Client: The target is a DUF86 domain-containing protein from Synechococcaceae.

Target sequence: MSRRDWSLLIEDMLEAIGKIEAYLAGYDEATFQADSRTVDAVVRNLEVLGEAANALPAAIQSTVPGVDWRGLVGLRNRLIHEYFGVSLSTVWVIATRELPPLRLALQACRNQLP

Starting minibinder: QRYDTREEIVAALRRAAEEYRRRSGERLLSLQARLVLDEILQEMQADGQIATDMSDEDFHEFSEEAIAVYRAPR

The predicted pose of the binder on its target:
Amino acid sequence: MSRRDWSLLIEDMLEAIGKIEAYLAGYDEATFQADSRTVDAVVRNLEVLGEAANALPAAIQSTVPGVDWRGLVGLRNRLIHEYFGVSLSTVWVIATRELPPLRLALQACRNQLP
Amino acid sequence: QRYDTREEIVAALRRAAEEYRRRSGERLLSLQARLVLDEILQEMQADGQIATDMSDEDFHEFSEEAIAVYRAPR
């Protein structure tokens, strides 16, 4: 299976990140935690992000530097158990501090030319 | 054991993170480290070791300080 066949999973990850960034525009942590609809939407897209990361074979993951693949899968595993598994403060930090550099690394991977 | 100051909480988190790192045998990357520290903090709160009124800002400061020390190169 070629690296090109996995590009759709990378696009799914980028789309989930883009949705989270759009949902959080204009928020701070206090307004985020007070808005349960936005919390649910962010958490759902973090699950989508982790599901796409989990679907990539380890061999493909190893070719994409700068991504904490184990952390993404671990995040998804904790979130699907229930919200109680990851505090909302940690969700906020992940969404605002971990996702921007992740997006850059995934974009760089996508932009690599055959 | 109860921790009442920021310094005490950060020190306890650093000790727990270092113990986890020693036991796991691997260096944690940023996202994974945040998940480990979140779990440790939740357990300490559930055990009554930390004041239950810790603000989100306090949580961030504790987490960032612990992560910075935990990830610091030498």

Consultant: Every structure and every verdict on binding here is a computed prediction, not a measurement.

Client: Is Leu35Phe + Glu39Asp in the binder likely to hurt the interaction?

Consultant: Yes, it is predicted to hurt badly. Leu35, in binder helix 2, rests against target Gly74, Leu75 and Val86, while Glu39 only grazes target Arg78. The mutant has no reliable placement. A phenyl ring may be too bulky here, though the two mutations can't be separated. The starting design remains the parent, meaning the best design so far.

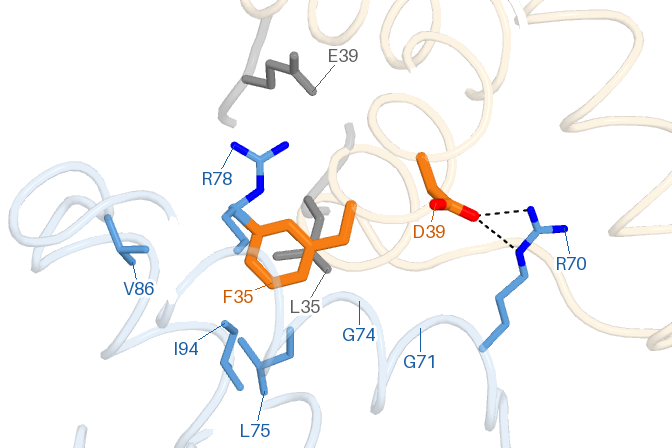
Leu35Phe + Glu39Asp, with old side chains gray, new ones orange and target residues blue, including Gly74, Leu75, Arg78 and Val86. These views use one predicted model apiece and draw its polar contacts as dashes; the discussion ignores those that don't recur across predictions.

Client: Would swapping the parent for Leu37Gly improve binding?

Consultant: Yes, a predicted improvement. Neither residue at this helix 2 position makes steady contact with the target. Elsewhere, binder Phe59 gains contact with target Ser87, and binder Glu64 loses its salt bridge to target Arg97. Those shifts don't clearly explain the gain. Leu37Gly becomes the parent.

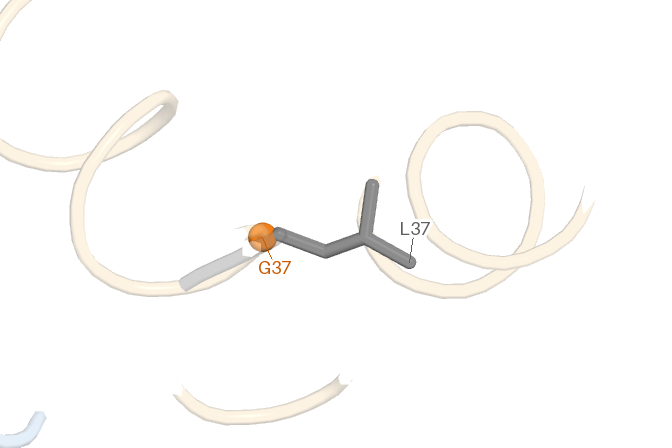
Leu37Gly, with no target residue near enough to be drawn.

Client: Is Asp38Asn worse at binding than this parent?

Consultant: Yes, it is predicted to be far worse. Asp38, in helix 2, forms a salt bridge with target Arg78, touches target Val86, and hydrogen-bonds to the target's Thr90 and to both backbone and side chain of its Ser87. With asparagine, no convincing complex emerges. The two residues are nearly the same size, so the charge and the paired acceptor oxygens probably matter.

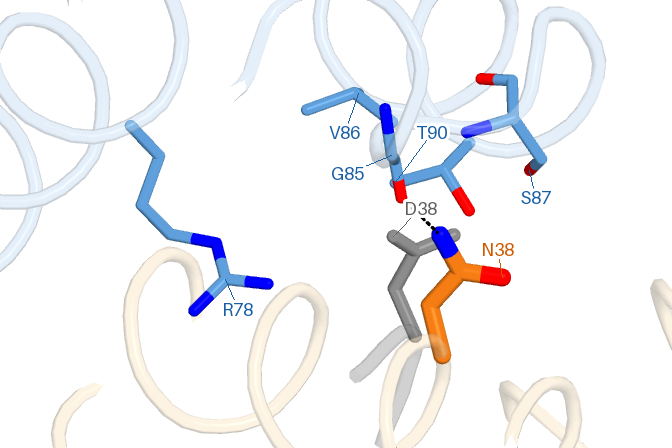
Asp38Asn beside target Arg78, Val86, Ser87 and Thr90.

Client: Could you tell me whether Gln42Tyr + Glu64Trp is likely to hurt?

Consultant: It is expected to hurt severely. Gln42 in helix 2 hydrogen-bonds to the backbone of target Gly85, and Glu64 in helix 3 just brushes target Arg97. The mutant finds no dependable pose. Losing the glutamine's bond is a plausible cause, but either large ring could also interfere.

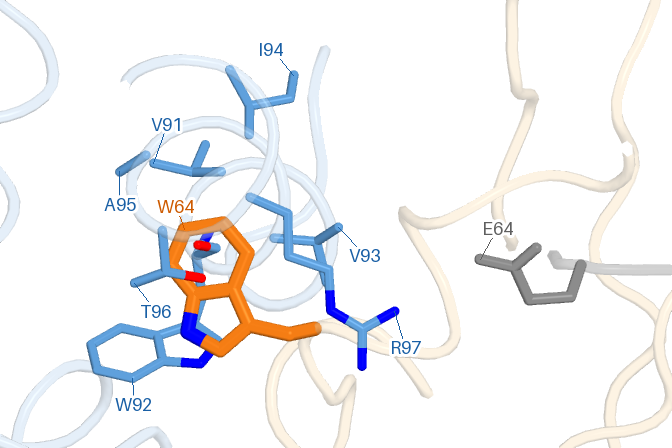
Glu64Trp laid onto the parent's pose, near target Val93, Thr96 and Arg97.

Client: Would Leu35Arg + Glu39Arg be an improvement on the parent?

Consultant: No, a large predicted setback. In this parent, Leu35 lies against target Gly71, Gly74, Leu75 and Val86; the mutant can't be placed with confidence. That nonpolar patch probably suits arginine poorly, and both new positive charges would sit near target Arg78.

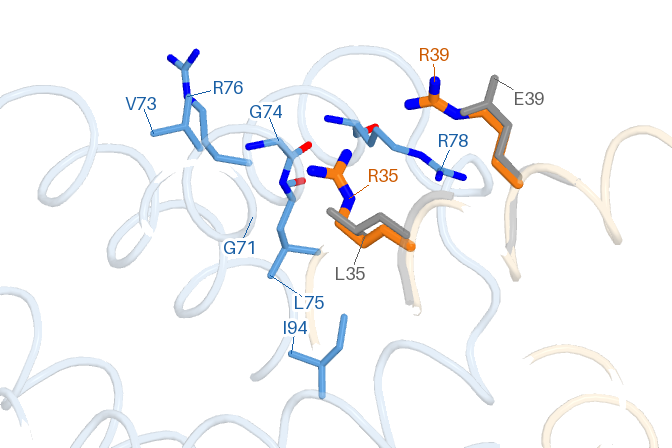
Leu35Arg + Glu39Arg overlaid on the parent's pose, with target Gly71, Gly74, Leu75 and Arg78.

Client: Does Asp38Trp + His60Pro bind worse than the parent?

Consultant: Yes, far worse in the prediction, with no settled binding mode. Tryptophan can't reproduce Asp38's polar network. His60, in helix 3, hydrogen-bonds to target Glu29 and leans on target Ser89 and Val93; proline can't make that bond and tends to disrupt helices. Either mutation might be enough.

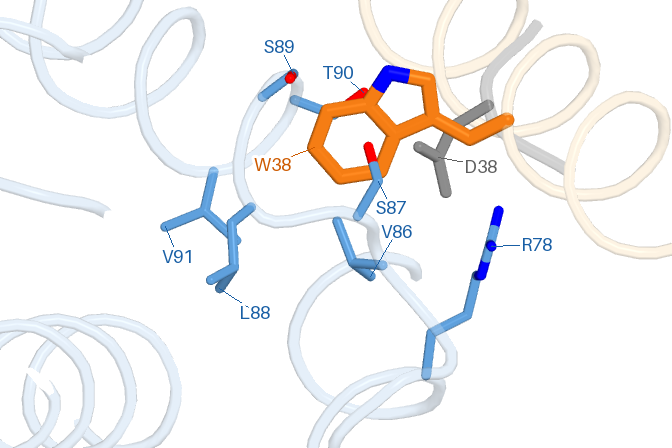
Asp38Trp set onto the parent's pose, among target Arg78, Val86, Ser87 and Thr90.

Client: Is Arg34Leu + Leu35Val likely to weaken the interaction?

Consultant: Yes, the modelled loss is large. Arg34, in helix 2, normally touches target Val93 and forms a salt bridge with target Glu98. The mutant sits differently, with Leu34 against target Leu75 and Arg78, and Val35 against target Arg70. Removing the charge pair while shortening its neighbour may leave the helix without its usual anchors.

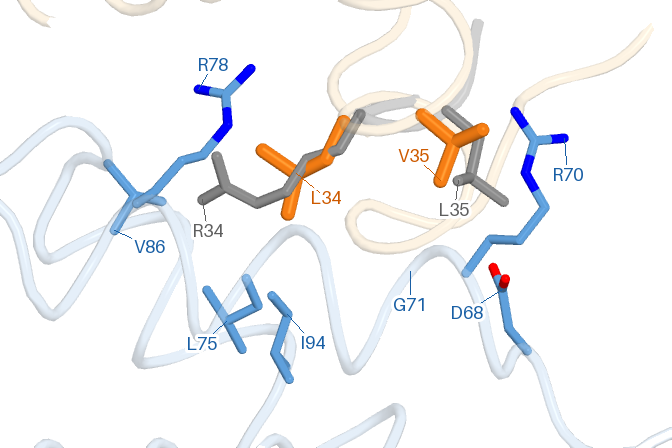
Arg34Leu + Leu35Val, with the parent laid onto the new pose, near target Arg70, Leu75 and Arg78.

Client: Would trading the parent for Leu35Tyr + Glu64Trp help?

Consultant: No, it is a major computed setback, and the binder's position becomes uncertain. Tyrosine may not fit where Leu35 approaches the target's glycines, which would agree with the phenylalanine mutant. Glu64 has little contact to lose, but its tryptophan replacement appears in another poor mutant and could share the blame.

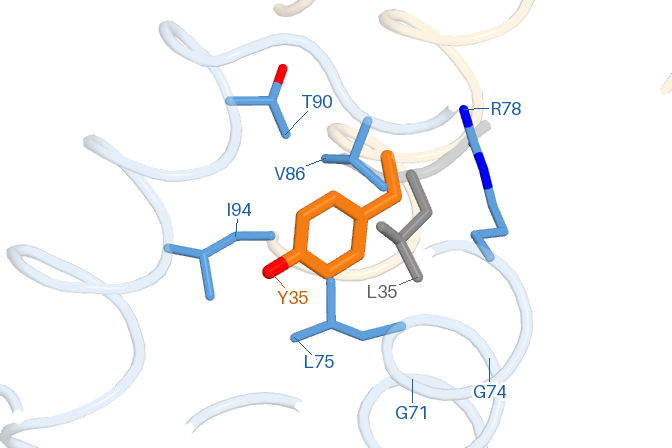
Leu35Tyr superimposed on the parent's pose, facing target Gly71, Gly74, Leu75 and Val86.

Client: Is Glu39Ile + Phe59Tyr a worse binder than the parent?

Consultant: No, it is predicted to be about equivalent. Ile39 makes fuller contact with target Arg78. Tyr59, in helix 3, keeps the ring against target Ser87 and Ser89 and adds a hydrogen bond to Ser87. Meanwhile binder Leu35 loses target Val86. The added contacts bring no clear net gain, so the parent stays.

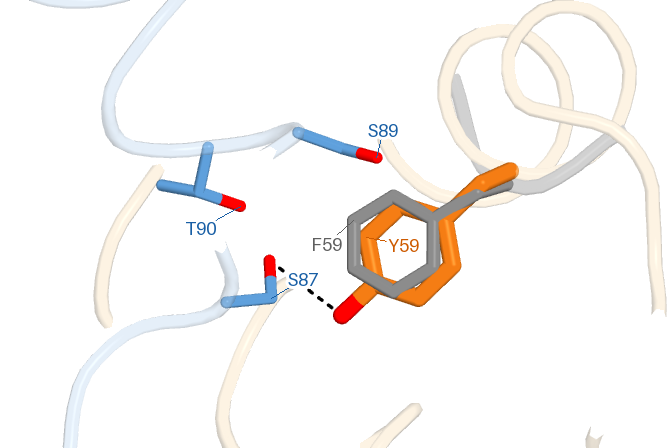
Phe59Tyr next to target Ser87, Ser89 and Thr90.

Client: Should I expect Arg34His + Asp38Asn to hurt?

Consultant: Yes, the prediction is much poorer and gives no trustworthy pose. The mutations remove the binder's partners in two salt bridges, to target Glu98 and Arg78. Asp38Asn is already very damaging alone, so this says little about histidine.

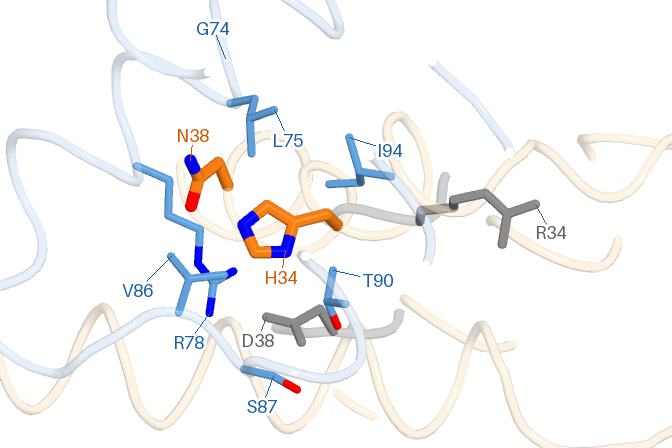
Arg34His + Asp38Asn with target Arg78, Ser87, Thr90 and Ile94.

Client: Would switching to Ser30Tyr + Leu31Lys improve things?

Consultant: No, a steep drop is predicted. Early in helix 2, Ser30 hydrogen-bonds to target Glu98, and Leu31 nestles among target Asp68, Gly71, Leu72, Ile94 and Glu98. The mutant lacks a well-defined placement. Burying lysine's charge beside leucine and isoleucine is probably costly, though the tyrosine may contribute.

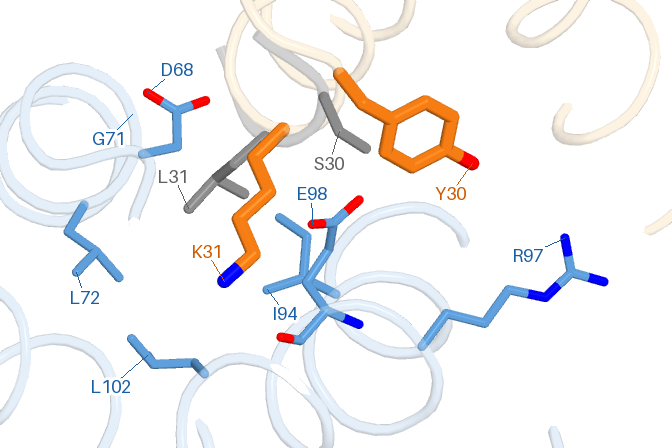
Ser30Tyr + Leu31Lys laid onto the parent's pose, with target Asp68, Leu72, Ile94 and Glu98.

Client: Is Asp38Gln + Gln42Asp worse than the parent?

Consultant: Yes, its modelled binding is far worse. Gln38 still hydrogen-bonds to target Thr90 and the Ser87 backbone, but lacks the Arg78 salt bridge and the bond to Ser87's side chain. Asp42 no longer reaches target Gly85. Binder Leu35 and His60 also lose packing against target Val86 and Glu29, respectively. A partial polar network appears insufficient, whichever mutation matters more.

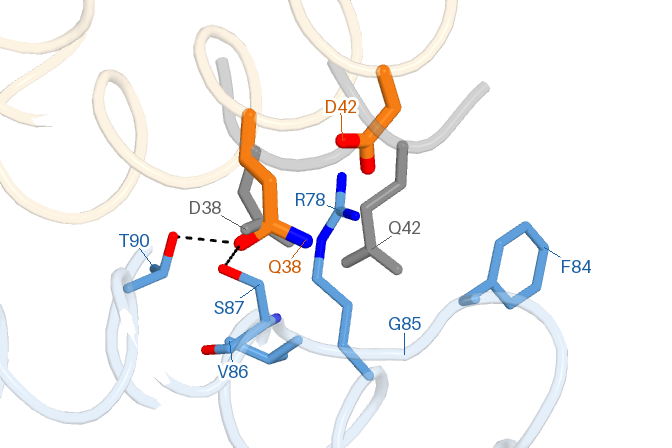
Asp38Gln + Gln42Asp alongside target Arg78, Gly85, Ser87 and Thr90.

Client: Is Arg34Pro + Phe59Arg likely to damage the interaction?

Consultant: Yes, heavily, according to the prediction, which yields no reliable complex. Proline gives up Arg34's salt bridge to target Glu98 and may distort helix 2. Arginine replaces the ring that lies on target Ser87 and Ser89. This pair can't tell us how much each costs.

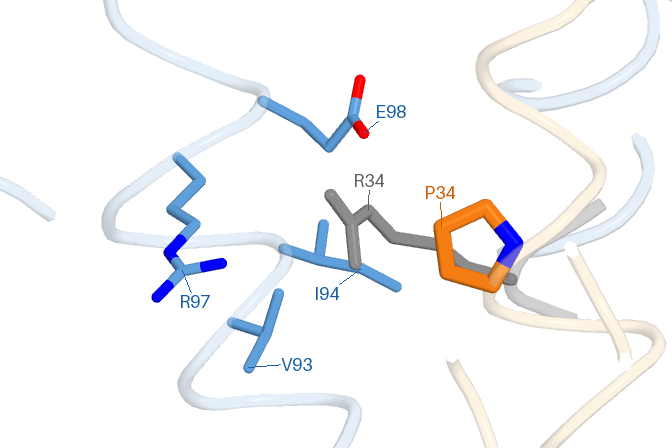
Arg34Pro overlaid on the parent's pose, by target Val93, Ile94, Arg97 and Glu98.

Client: Would replacing the parent with Val36Gly + Glu39Ala be a step up?

Consultant: No, a large predicted step down. Both original residues only skim target Arg78, so lost contacts hardly explain why the mutant has no clear pose. Another glycine beside Gly37 may make helix 2 too flexible.

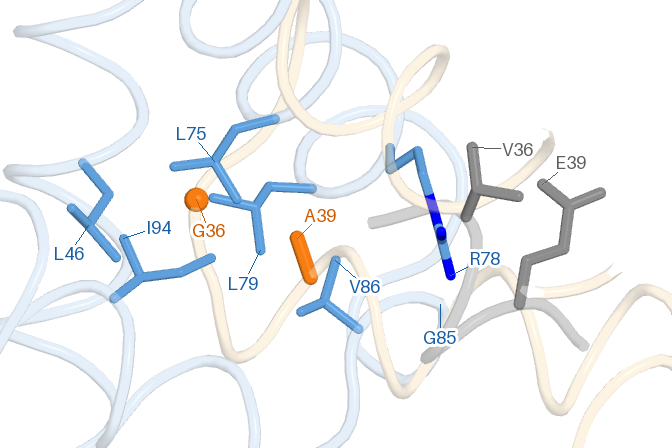
Val36Gly + Glu39Ala placed onto the parent's pose, near target Leu75, Arg78 and Val86.

Client: Does Gln32Glu + Phe62Tyr bind less well than the parent?

Consultant: No, it is predicted to bind better. Glu32, in helix 2, keeps the backbone hydrogen bond to target Asp68 and trades contact with target Gly71 for a salt bridge to target Arg70. That attraction plausibly outweighs repulsion from Asp68 and binder Leu35's lost contact with target Val86. Position 62, in helix 3, has no steady contact either way, though an indirect effect is possible. Both mutations join Gly37 in the parent.

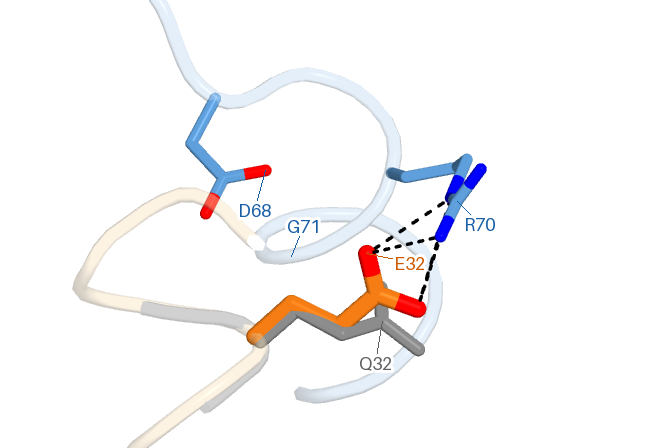
Gln32Glu with target Asp68, Arg70 and Gly71.

Client: Is Phe59Arg on its own likely to hurt?

Consultant: Yes, predicted binding is worse. Arg59 keeps contact with target Ser89 but loses target Ser87. Helix 2 contacts shift too: Asp38 loses its salt bridge to target Arg78 and its contact with target Val86, while Leu35 gains packing against both but loses its backbone bond to Arg78. The flat ring may seat the binder better than a flexible, charged chain.

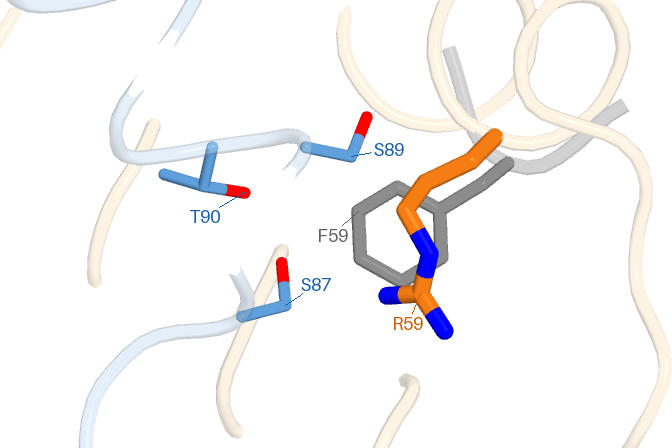
Phe59Arg beside target Ser87, Ser89 and Thr90.

Client: Would swapping in Glu39Tyr + Asp56Ser improve binding?

Consultant: Yes, the computed result improves. Tyr39 rests against target Phe84, whereas glutamate only grazes target Arg78. In helix 3, Asp56 sits close to the like-charged target Glu29. Serine hydrogen-bonds to it instead and keeps the bond to target Gln33, though not the one to target Ser89. Aromatic packing and relief of repulsion could both help. Both mutations are carried forward.

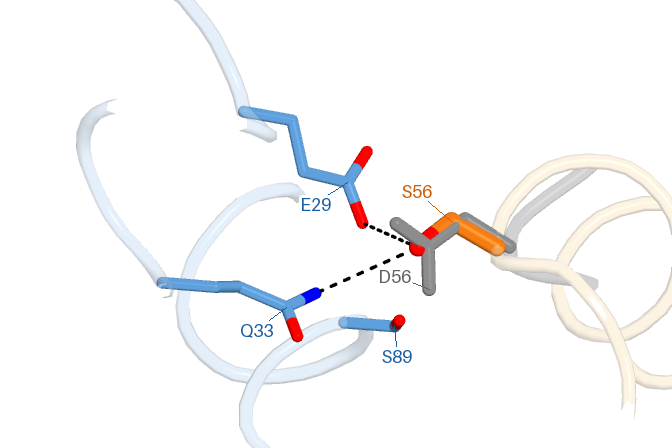
Asp56Ser near target Glu29, Gln33 and Ser89.

Client: Is Ser56Asp + Phe59Arg worse than this new parent?

Consultant: Yes, it is modelled as worse. Asp56 keeps the bond to target Gln33 but again puts a negative charge by target Glu29, and Arg59 scarcely reaches target Ser87 and Ser89. Since Phe59Arg hurts alone, the reversion's own cost is uncertain.

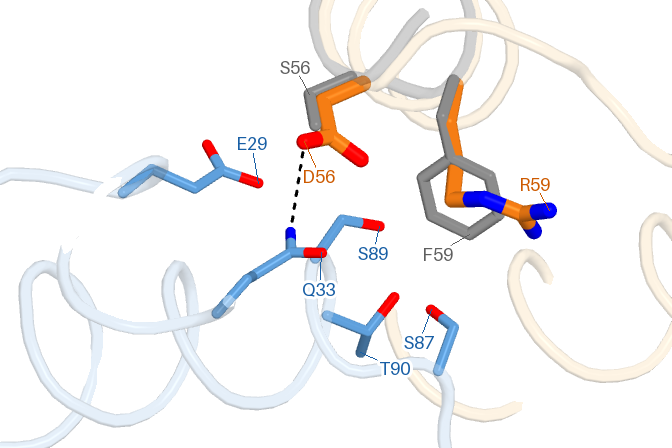
Ser56Asp + Phe59Arg with target Glu29, Gln33, Ser87 and Ser89.

Client: Is Arg15Ala + Phe59Arg likely to harm the interaction?

Consultant: Yes, it is expected to. Position 15, in helix 1, has no steady target contact before or after. Here Arg59 retains both target Ser87 and Ser89, so lost packing can't be the whole explanation. Binder Arg34 also comes close to the like-charged target Arg97. Arginine itself may suit position 59 poorly, but the contacts don't settle why.

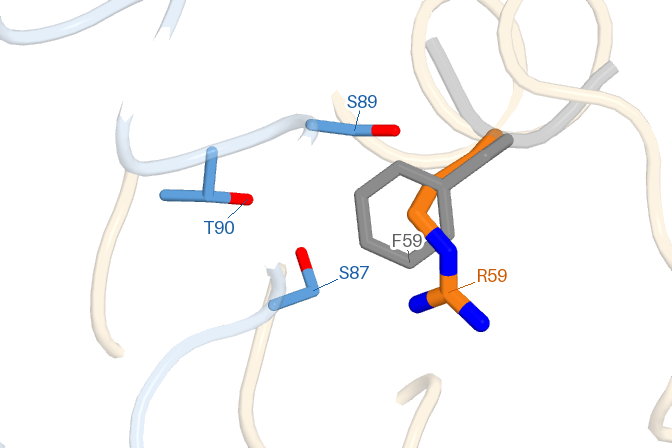
Phe59Arg shown with target Ser87, Ser89 and Thr90.

Client: Which design is best overall?

Consultant: The one carrying Gln32Glu + Leu37Gly + Glu39Tyr + Asp56Ser + Phe62Tyr. Its predicted binding is far better than the start's, and its interface is modelled with confidence.

Final sequence: QRYDTREEIVAALRRAAEEYRRRSGERLLSLEARLVGDYILQEMQADGQIATDMSSEDFHEYSEEAIAVYRAPR

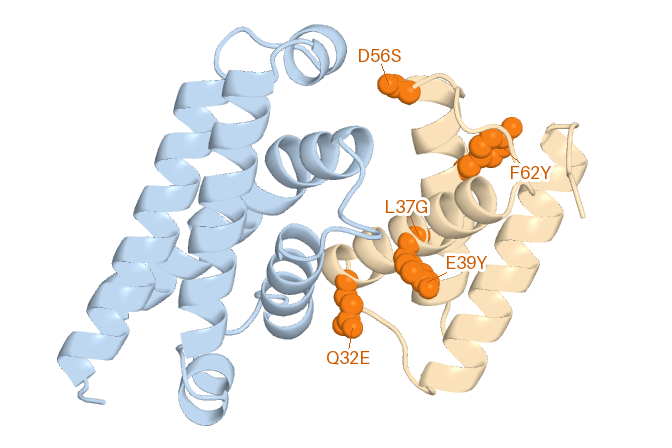
The final complex, with the target pale blue, the binder pale orange and side chains that differ from the start as orange spheres.

Client: What does this target want from a binder?

Consultant: The predictions favor an interface carried by binder helix 2, with leucines at 31 and 35 against the target's nonpolar patch around Gly71, Leu72 and Leu75. The clearest requirement is aspartate at 38, engaging target Arg78, Ser87 and Thr90, where even asparagine fares badly. Around these, they favor Ser30 and Arg34 facing target Glu98, Glu32 facing target Arg70, Tyr39 on target Phe84, and Gln42 reaching the target's Gly85 backbone.

On helix 3, they favor a small, neutral hydrogen-bonding residue at 56 and histidine at 60, both by target Glu29, and an aromatic ring at 59 over target Ser87 and Ser89.

They argue against charge at binder positions 31 and 35, larger rings at 35, arginine at 59 and prolines in these helices. Glycine is favored at 37, but a second at 36 looks risky. Only positions 37, 38 and 59 are mutated singly, so the other preferences are inferences from paired mutations and modelled contacts.